# Side-chain changes in a minibinder against Desulfovibrio adenylyl-sulfate kinase

The binder covered a mostly helical surface of adenylyl-sulfate kinase from Desulfovibrio, where two stretches far apart in sequence lay side by side. Leucines and tyrosines formed a hydrophobic middle, bordered by serines, threonines and charged residues.

Target sequence: MMPVIWLLGLSGSGKTTLGSLLRLYLETRGHEVEFIDGDCFRRRFGFSGFRPEDRLRNIDAMREHVLQRHAQGKICIVAAITPYECMRQKNRDEIPLYREVWVRCSLNTLVERDTKGFYARAARGEMDLLTGVSDAFDEPLRADRVVDTDRFSLAESYVALRDLAEEALAESRNWRRISEDLPLESVSGGPARCNAPFSLNRNDV

Starting binder, 68 residues: MDFTPEQQARLERAFEEFLSAYERAKGRPATEAERELIYLFAAGLIKNGGDFNGKSREELKEAVARNI

Predicted structure:
């Protein structure tokens, strides 16, 4: 059973860059990796709209996709804003070996970088529903790791993320050994079967 | 990750170019963490056929020199 590394944070915080670097690292070590970028996922599967109910539906669909790929033995890396604590709590409840990473960057730094042009558009009144500006972002008080991309170098941020992933992989190996040592009469206690309710494939096109 | 011998040679050249640009900009040798990161940028460039994370080779070189 392989870990799921879920990178959350405001737009432009560095989630995609860090996620792509972690993917490359894990692939060079021989792992099969599924990288799910929130912007790409929305485009690929037709999730439009940024109202709260739209965001909830999108994250629910991403979780289902993750559960499907995880059941195939892949390490999943997700890069998505994930603004509401209820989304994260559902992830924790449903995803085995879930690791939550807050990619934290101050709003001042995000405005300065403005890699997607979103903050400039919001400042001109040309954009509604920008998380962290006009829309809520619940503070992720239960993240397994906080990575401050406005205070630390990219190399330092990457190392923190890599170390979390290696910790999760070590836990995955230990869990496997424990399961192999269970008595023949064990009725349960292994890792829960991943029971994804629905496949994302039903939502293609 | 399996690179062909040609891809591996291209990766190593890109890594050396990025590392040299970074060390010149910093005025010091790269740390082990920085070298690993620079290697990953080079590997990503080669794996994706000439860009990585939406950046061309030259854009990656500049980003590496400025900002890791």
């Amino acid at each position: 059973m392989m870990p799921v590394i879920w990178l959350l944070g405001l737009s432009g915080s560095g989630k995609t860059t860090l996620g792509s670097l972690l993917r490359l690292y894990l692939e060079t070590r021989g792992h099969e990796v599924e990288f799910i970028d929130g912007d790409c996922f929305r485009r690929r599967f037709g999730f439009s709209g940024f109202r709260p109910e739209d965001r909830l539906r999108n994250i629910d669909a991403m979780r289902e996709h993750v559960l499907q790929r995880h059941a195939q033995g892949k390490i999943c890396i997700v890069a998505a804003i994930t603004p509401y604590e209820c989304m994260r709590q559902k992830n924790r409840d449903e995803i085995p070996l879930y690791r939550e990473v807050w990619v934290r960057c101050s709003l001042n730094t995000l405005v300065e970088r403005d890699t997607k042009g979103f903050y400039a558009r919001a400042a001109r009144g040309e954009m509604d529903l920008l998380t962290g500006v006009s829309d809520a972002f619940d503070e992720p008080l239960r993240a397994d790791r906080v990575v401050d991309t406005d205070r630390f170098s990219l190399a330092e941020s990457y190392v923190a993320l890599r170390d979390l992933a290696e910790e999760a992989l070590a836990e995955s190996r230990n869990w496997r050994r424990i399961s192999e040592d269970l008595p023949l009469e064990s009725v349960s206690g292994g890792p829960a079967r991943c029971n994804a309710p629905f496949s994302l494939n039903r939502n293609d096109v | 990750m399996d690179f062909t011998p040609e891809q591996q040679a291209r990766l190593e050249r890109a890594f050396e170019e990025f590392l040299s640009a970074y060390e010149r900009a910093k005025g010091r040798p790269a740390t082990e963490a920085e070298r690993e990161l620079i290697y990953l940028f080079a590997a990503g460039l080669i794996k994706n056929g000439g860009d990585f994370n939406g950046k061309s080779r030259e854009e990656l070189k500049e980003a590496v020199a400025r900002n890791i």

All structures were predicted, and every effect came from comparing modelled interfaces rather than from measurement.

Helix 2 of the starting binder supplied most of the interface. Its L37, L40 and F41 lay across the patch formed by target L21, L24, Y25, L154, A155 and Y158. On either side, binder E36 paired with target R162 and binder K47 with target E27. The following loop brought binder F52 and N53 to the surface, and both ends of the binder chain also reached the target. Each variant was made from the best design so far, called the parent, and compared with it.

## Helix 2 and the following loop

The change E36->W lowered predicted affinity sharply. In the parent, this helix 2 glutamate rested against target Y158, hydrogen-bonded to it and formed a salt bridge with target R162. With tryptophan, the binder could not be placed reliably on the target. The large, neutral ring could not replace the charge pair and may also have been hard to accommodate.

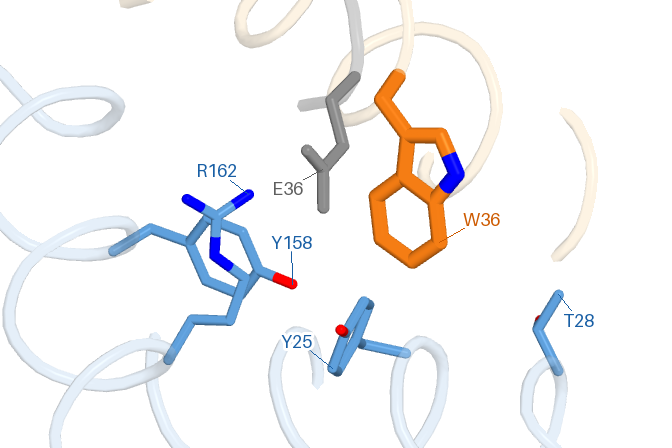
Binder change E36->W with target Y25, T28, Y158 and R162, showing the old side chain in gray, the new one in orange and target residues in blue. In every panel, a dashed line is a polar contact in that particular model; a bond that most other predictions lack is treated as absent in the text.

With D51->V, predicted affinity rose, and the variant became the parent. Neither side chain at this loop position made lasting contact with the target, and a backbone hydrogen bond between binder I68 and target A155 was lost. The contacts therefore did not explain the gain, although valine may have altered the preferred shape of the loop.

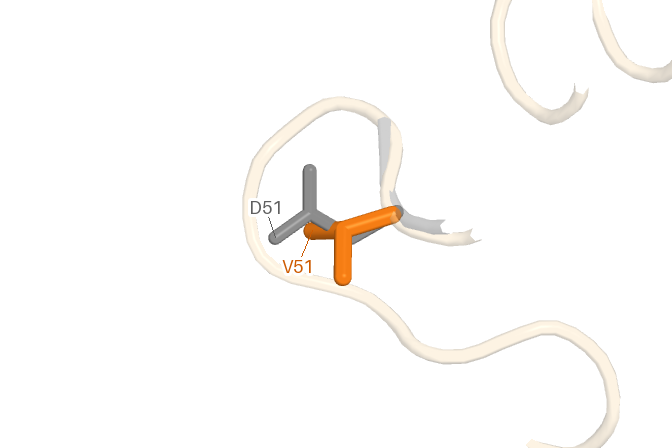
Binder change D51->V, with no target residue near enough to be drawn.

Next along the loop, F52->R caused a large fall in predicted affinity. The phenylalanine had covered target S20, L21 and L24, whereas arginine found no stable partner. The binder shifted, bringing its A33 against target A155 and E156 and moving its E36 from target Y158 to V159. A charged side chain was probably a poor substitute for an aromatic ring over the leucines.

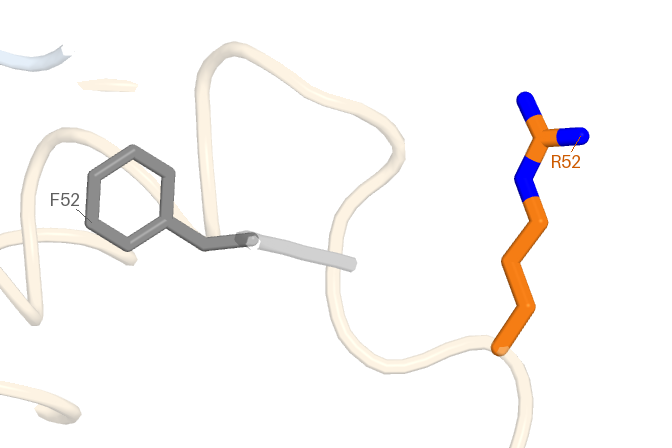
Binder change F52->R, with the old binder overlaid on the new pose and no target residue near enough to be drawn.

E32->D left predicted affinity about the same, and the parent was retained. Neither acid engaged the target consistently from this position in helix 2, which may be why a shorter side chain of the same charge mattered little. Elsewhere, the backbone of binder I68 gained a hydrogen bond to target S153 without evident benefit.

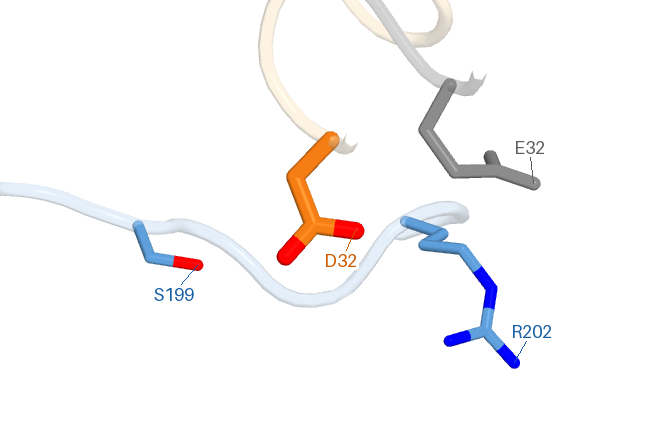
Binder change E32->D with target S199 and R202.

A variant combining Q8->R, E32->D and A43->L raised predicted affinity, and all three changes were carried forward. Binder R8, in helix 1, and D32 had no persistent target partners. In helix 2, binder L43 reached target L24, which alanine had not, while the backbone hydrogen bond from binder M1 to target E27 and the contact of binder I68 with target L154 disappeared. Added hydrophobic contact was a plausible cause of the gain, but A43->L was not tested alone.

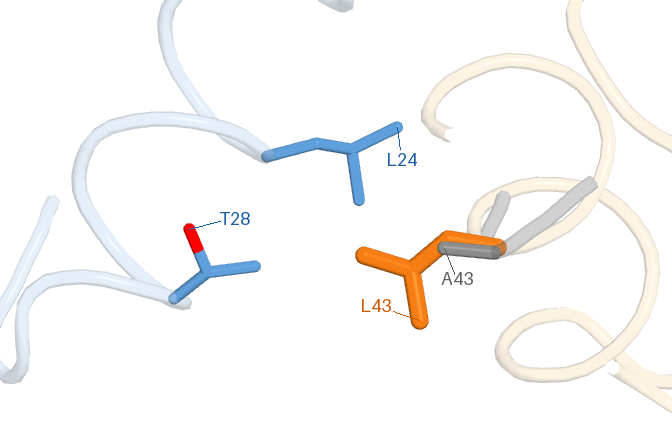
Binder change A43->L with target L24 and T28.

## The surface around target Y158 and R162

Predicted affinity fell steeply with L37->H. The binder leucine had sat among target L21, L154, A155 and Y158, and the histidine variant gave no dependable model of the complex. These largely nonpolar surroundings probably offered little to satisfy the polar nitrogens of the ring.

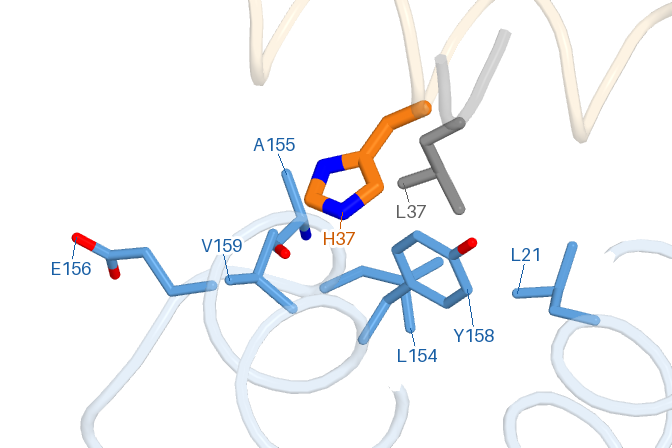
Binder change L37->H, overlaid on the earlier pose, with target L21, L154, A155, E156, Y158 and V159.

Shortening the acid through E36->D reduced predicted affinity. Aspartate kept the salt bridge to target R162 but lost both the hydrogen bond and the close contact with target Y158. Binder M1 also came away from target E27, and binder L43 from target L24. Charge alone thus appeared insufficient, with the extra methylene of glutamate probably needed to reach both partners.

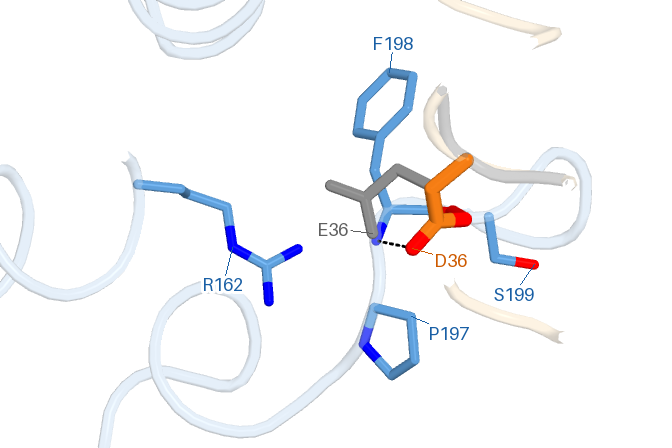
Binder change E36->D, with the old binder overlaid on the new pose, beside target R162, P197, F198 and S199.

Together, E36->R and N53->G produced a large drop in predicted affinity. In the parent, binder E36 engaged target Y158 and R162, and binder N53 hydrogen-bonded to target S20. The position of the variant on the target was uncertain. Arginine would be expected to repel target R162, and glycine could have loosened the loop, but the two effects could not be separated.

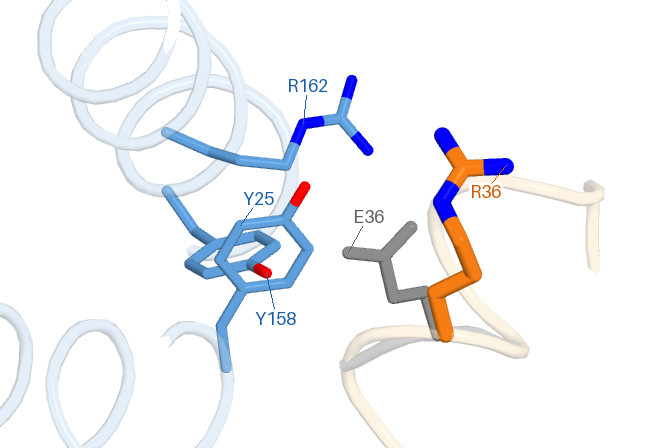
Binder change E36->R, overlaid on the earlier pose, with target Y25, Y158 and R162.

When A33->E was paired with I68->R, predicted affinity fell far below that of the parent. Binder A33 had only grazed target A155 and V159, and the backbone of binder I68 was, in this parent, again hydrogen-bonded to that of target A155. No trustworthy arrangement emerged for the variant. Either long, charged side chain might have been unsuitable so near these nonpolar target residues.

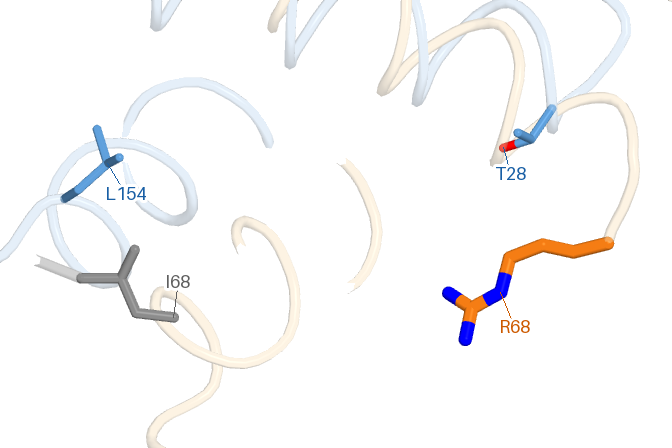
Binder change I68->R, overlaid on the earlier pose, with target T28 and L154.

The combination of M1->R, L37->E and I68->M greatly lowered predicted affinity and left the binding mode unresolved. In the parent, binder M1 lay against target E27 and T28, binder I68 bonded to target A155 through its backbone, and binder L37 occupied the hydrophobic site beside target Y158. Burying a carboxylate in that site was a likely penalty, in line with the histidine result, although the terminal changes may have contributed.

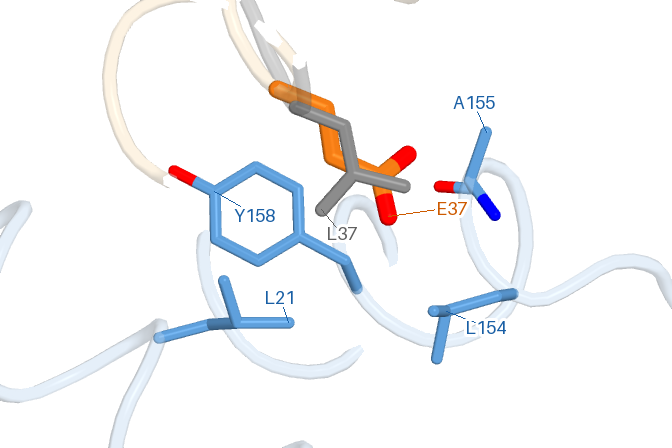
Binder change L37->E, overlaid on the earlier pose, with target L21, L154, A155 and Y158.

## The polar borders of the interface

E34->Y with N53->Q led to a steep fall in predicted affinity. Binder E34 had only brushed target A155, whereas tyrosine settled against it and hydrogen-bonded to target S153. Glutamine, however, lost the bond that binder N53 had made to target S20. The binder moved, so that its V51 met target T16 and S20 while its F52 left S20. New local contacts evidently did not guarantee a better interface overall.

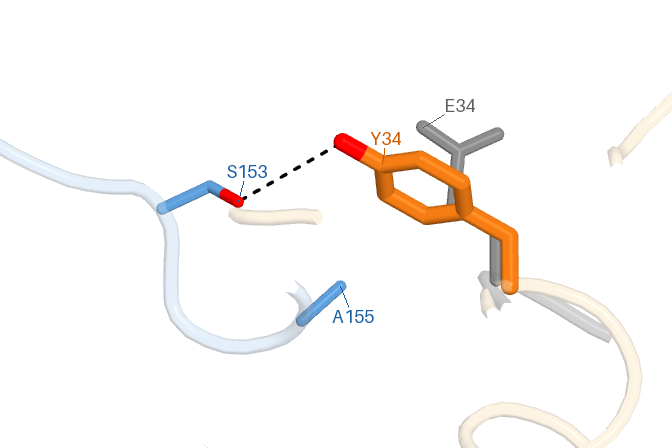
Binder change E34->Y with target S153 and A155.

For the variant carrying K47->R and R57->L, predicted affinity was much lower. Binder R47 preserved the salt bridge to target E27 and added contact with target L24. Binder position 57, in helix 3, had no lasting target contact in either form, and the hydrogen bond from binder N53 to target S20 was lost. These contacts did not readily explain so large a fall.

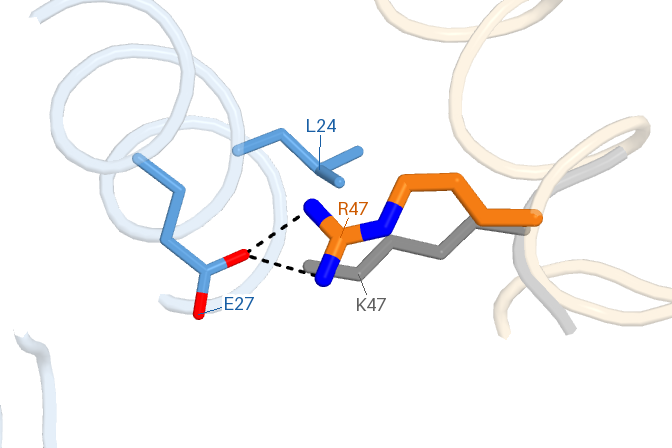
Binder change K47->R with target L24 and E27.

E36->L cut predicted affinity substantially. Leucine still leaned on target Y158 but could form neither the hydrogen bond to it nor the salt bridge to target R162, and binder M1 lost contact with target E27. Aspartate had kept only the charge pair and leucine only the nonpolar contact. Both fell short, suggesting that glutamate suited this site because it combined the two with a hydrogen bond.

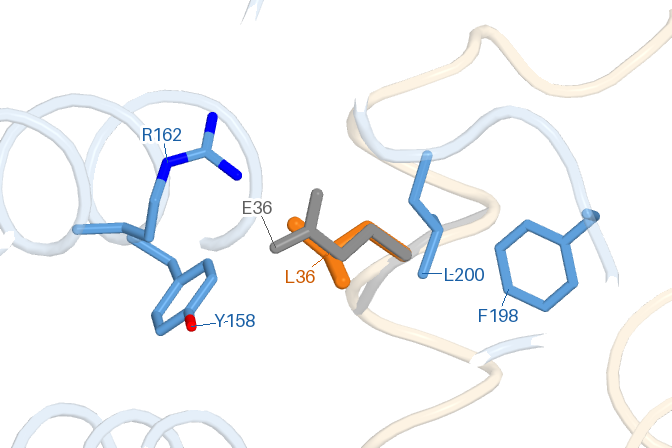
Binder change E36->L, with the old binder overlaid on the new pose, beside target Y158, R162, F198 and L200.

With E34->R and K47->R, predicted affinity was essentially unchanged, and neither change was kept. Binder R34 hydrogen-bonded to target S153 and lay more closely against A155. Binder R47 again met target L24 and E27 but sat near the like charge of target R23, and binder F41 lost contact with target L21, so gains and losses may have cancelled. The result pointed to R57->L as the likelier cause of the earlier fall, perhaps through the binder's own fold, although R34 could have masked a cost of R47.

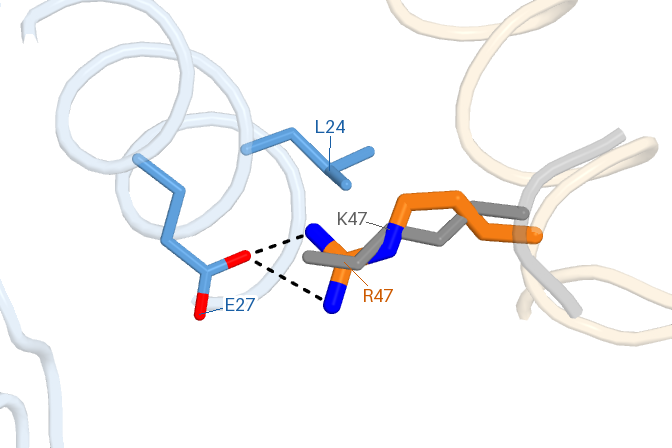
Binder change K47->R beside target L24 and E27.

## The hydrophobic centre and the loop near target S20

The pair L37->V and I68->V increased predicted affinity and gave the new parent. Binder V37 retained target L154, A155 and Y158 but no longer reached L21. Binder V68 lost the backbone hydrogen bond to target A155 and only skimmed S153, L154 and A155. Meanwhile, binder F41 gained contact with target T17, and binder F52 left target L21. The smaller side chains may have let helix 2 settle more favorably, but neither change could be credited alone.

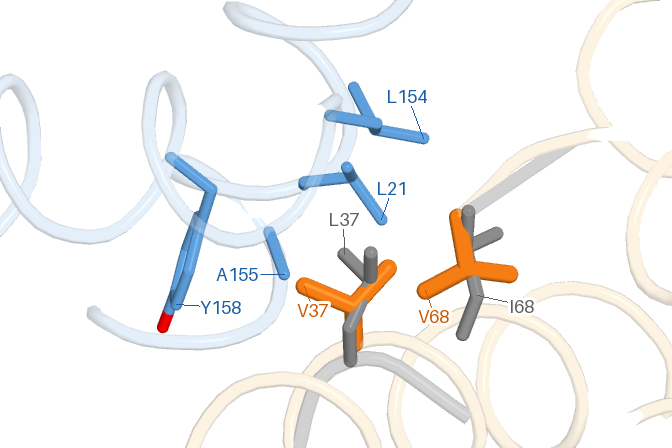
Binder changes L37->V and I68->V with target L21, L154, A155 and Y158.

L43->A, V51->E and N53->L together held predicted affinity about level and were not adopted. Alanine gave up the contact with target L24, and binder position 51 still had no regular partner. Binder L53 exchanged the hydrogen bond to target S20 for contact with target T17, which binder F41 lost. Binder M1 gained contact with target L24 and a backbone hydrogen bond to target E27, possibly offsetting the losses. In this combination, binder L43 and V51 were dispensable.

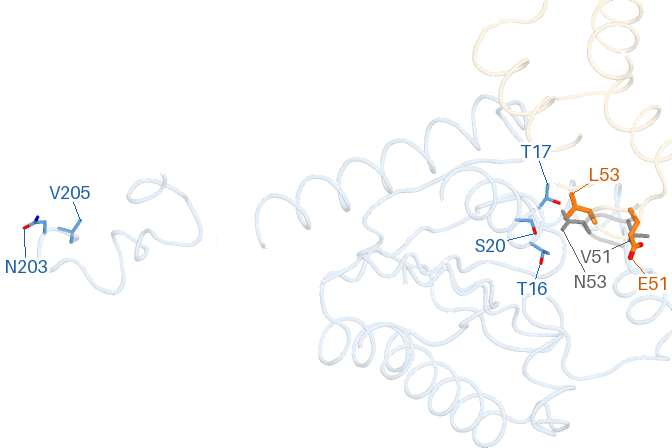
Binder changes N53->L and V51->E with target T16, T17, S20, N203 and V205.

After V37->F, predicted affinity dropped sharply. Phenylalanine kept the partners of valine and also reached target L21, and binder E36 and F52 gained contacts as well, but binder F41 lost target L154. Since leucine and valine had both been accommodated here, the rigid ring was probably too bulky and disturbed its neighbours. Hydrophobicity alone did not appear to be enough.

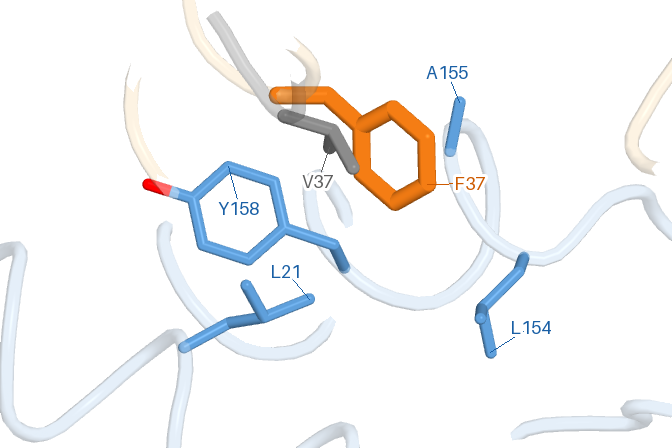
Binder change V37->F with target L21, L154, A155 and Y158.

N53->V made no appreciable difference to predicted affinity, and the parent was kept. Valine lost the hydrogen bond to target S20 and made only glancing contact with target T16, T17 and S20. That bond seemed to contribute little, as is common at an exposed edge where water competes.

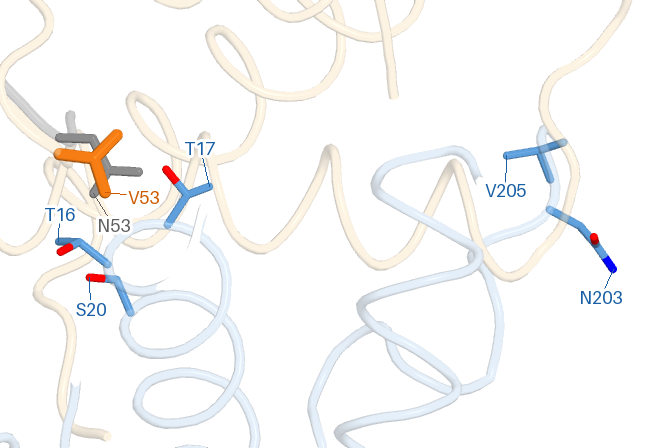
Binder change N53->V with target T16, T17, S20, N203 and V205.

## The interface as a whole

The best design carried Q8->R, E32->D, L37->V, A43->L, D51->V and I68->V. Its predicted affinity was far above that of the starting binder, and its interface was modelled with confidence.

Final binder sequence: MDFTPEQRARLERAFEEFLSAYERAKGRPATDAEREVIYLFALGLIKNGGVFNGKSREELKEAVARNV

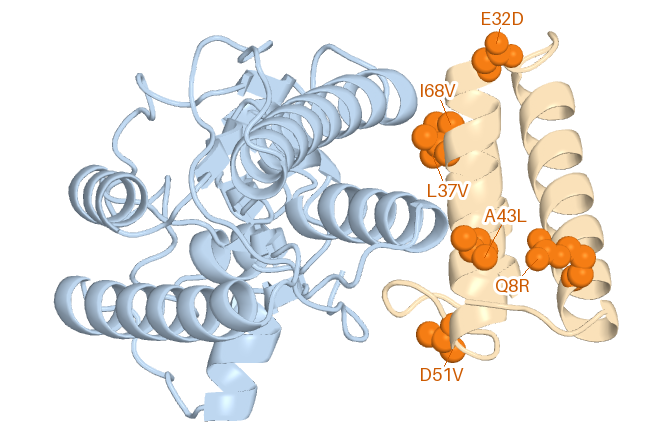
The whole final complex, with the target in pale blue, the binder in pale orange and side chains that differ from the start as orange spheres.

The predictions favored a hydrophobic helix face flanked by complementary charges. Binder V37, L40 and F41 covered the patch around target L21, L24, L154 and Y158, and binder L43 added a dispensable contact with target L24. Position 37 suited a modest aliphatic side chain, valine or leucine, while L40 and F41 were never varied. In the loop, phenylalanine was strongly preferred to arginine at binder position 52, over target S20 and L24.

At the borders, the clearest preference was for glutamate at binder position 36, where it reached both target Y158 and R162. Lysine or arginine at binder position 47 paired with target E27. Binder position 53 tolerated valine, and position 51 did better with valine than aspartate despite lacking a steady contact. The predictions argued against shortening, neutralizing or reversing the acid at position 36, placing polar or aromatic groups at position 37, and introducing charge over the target's leucines.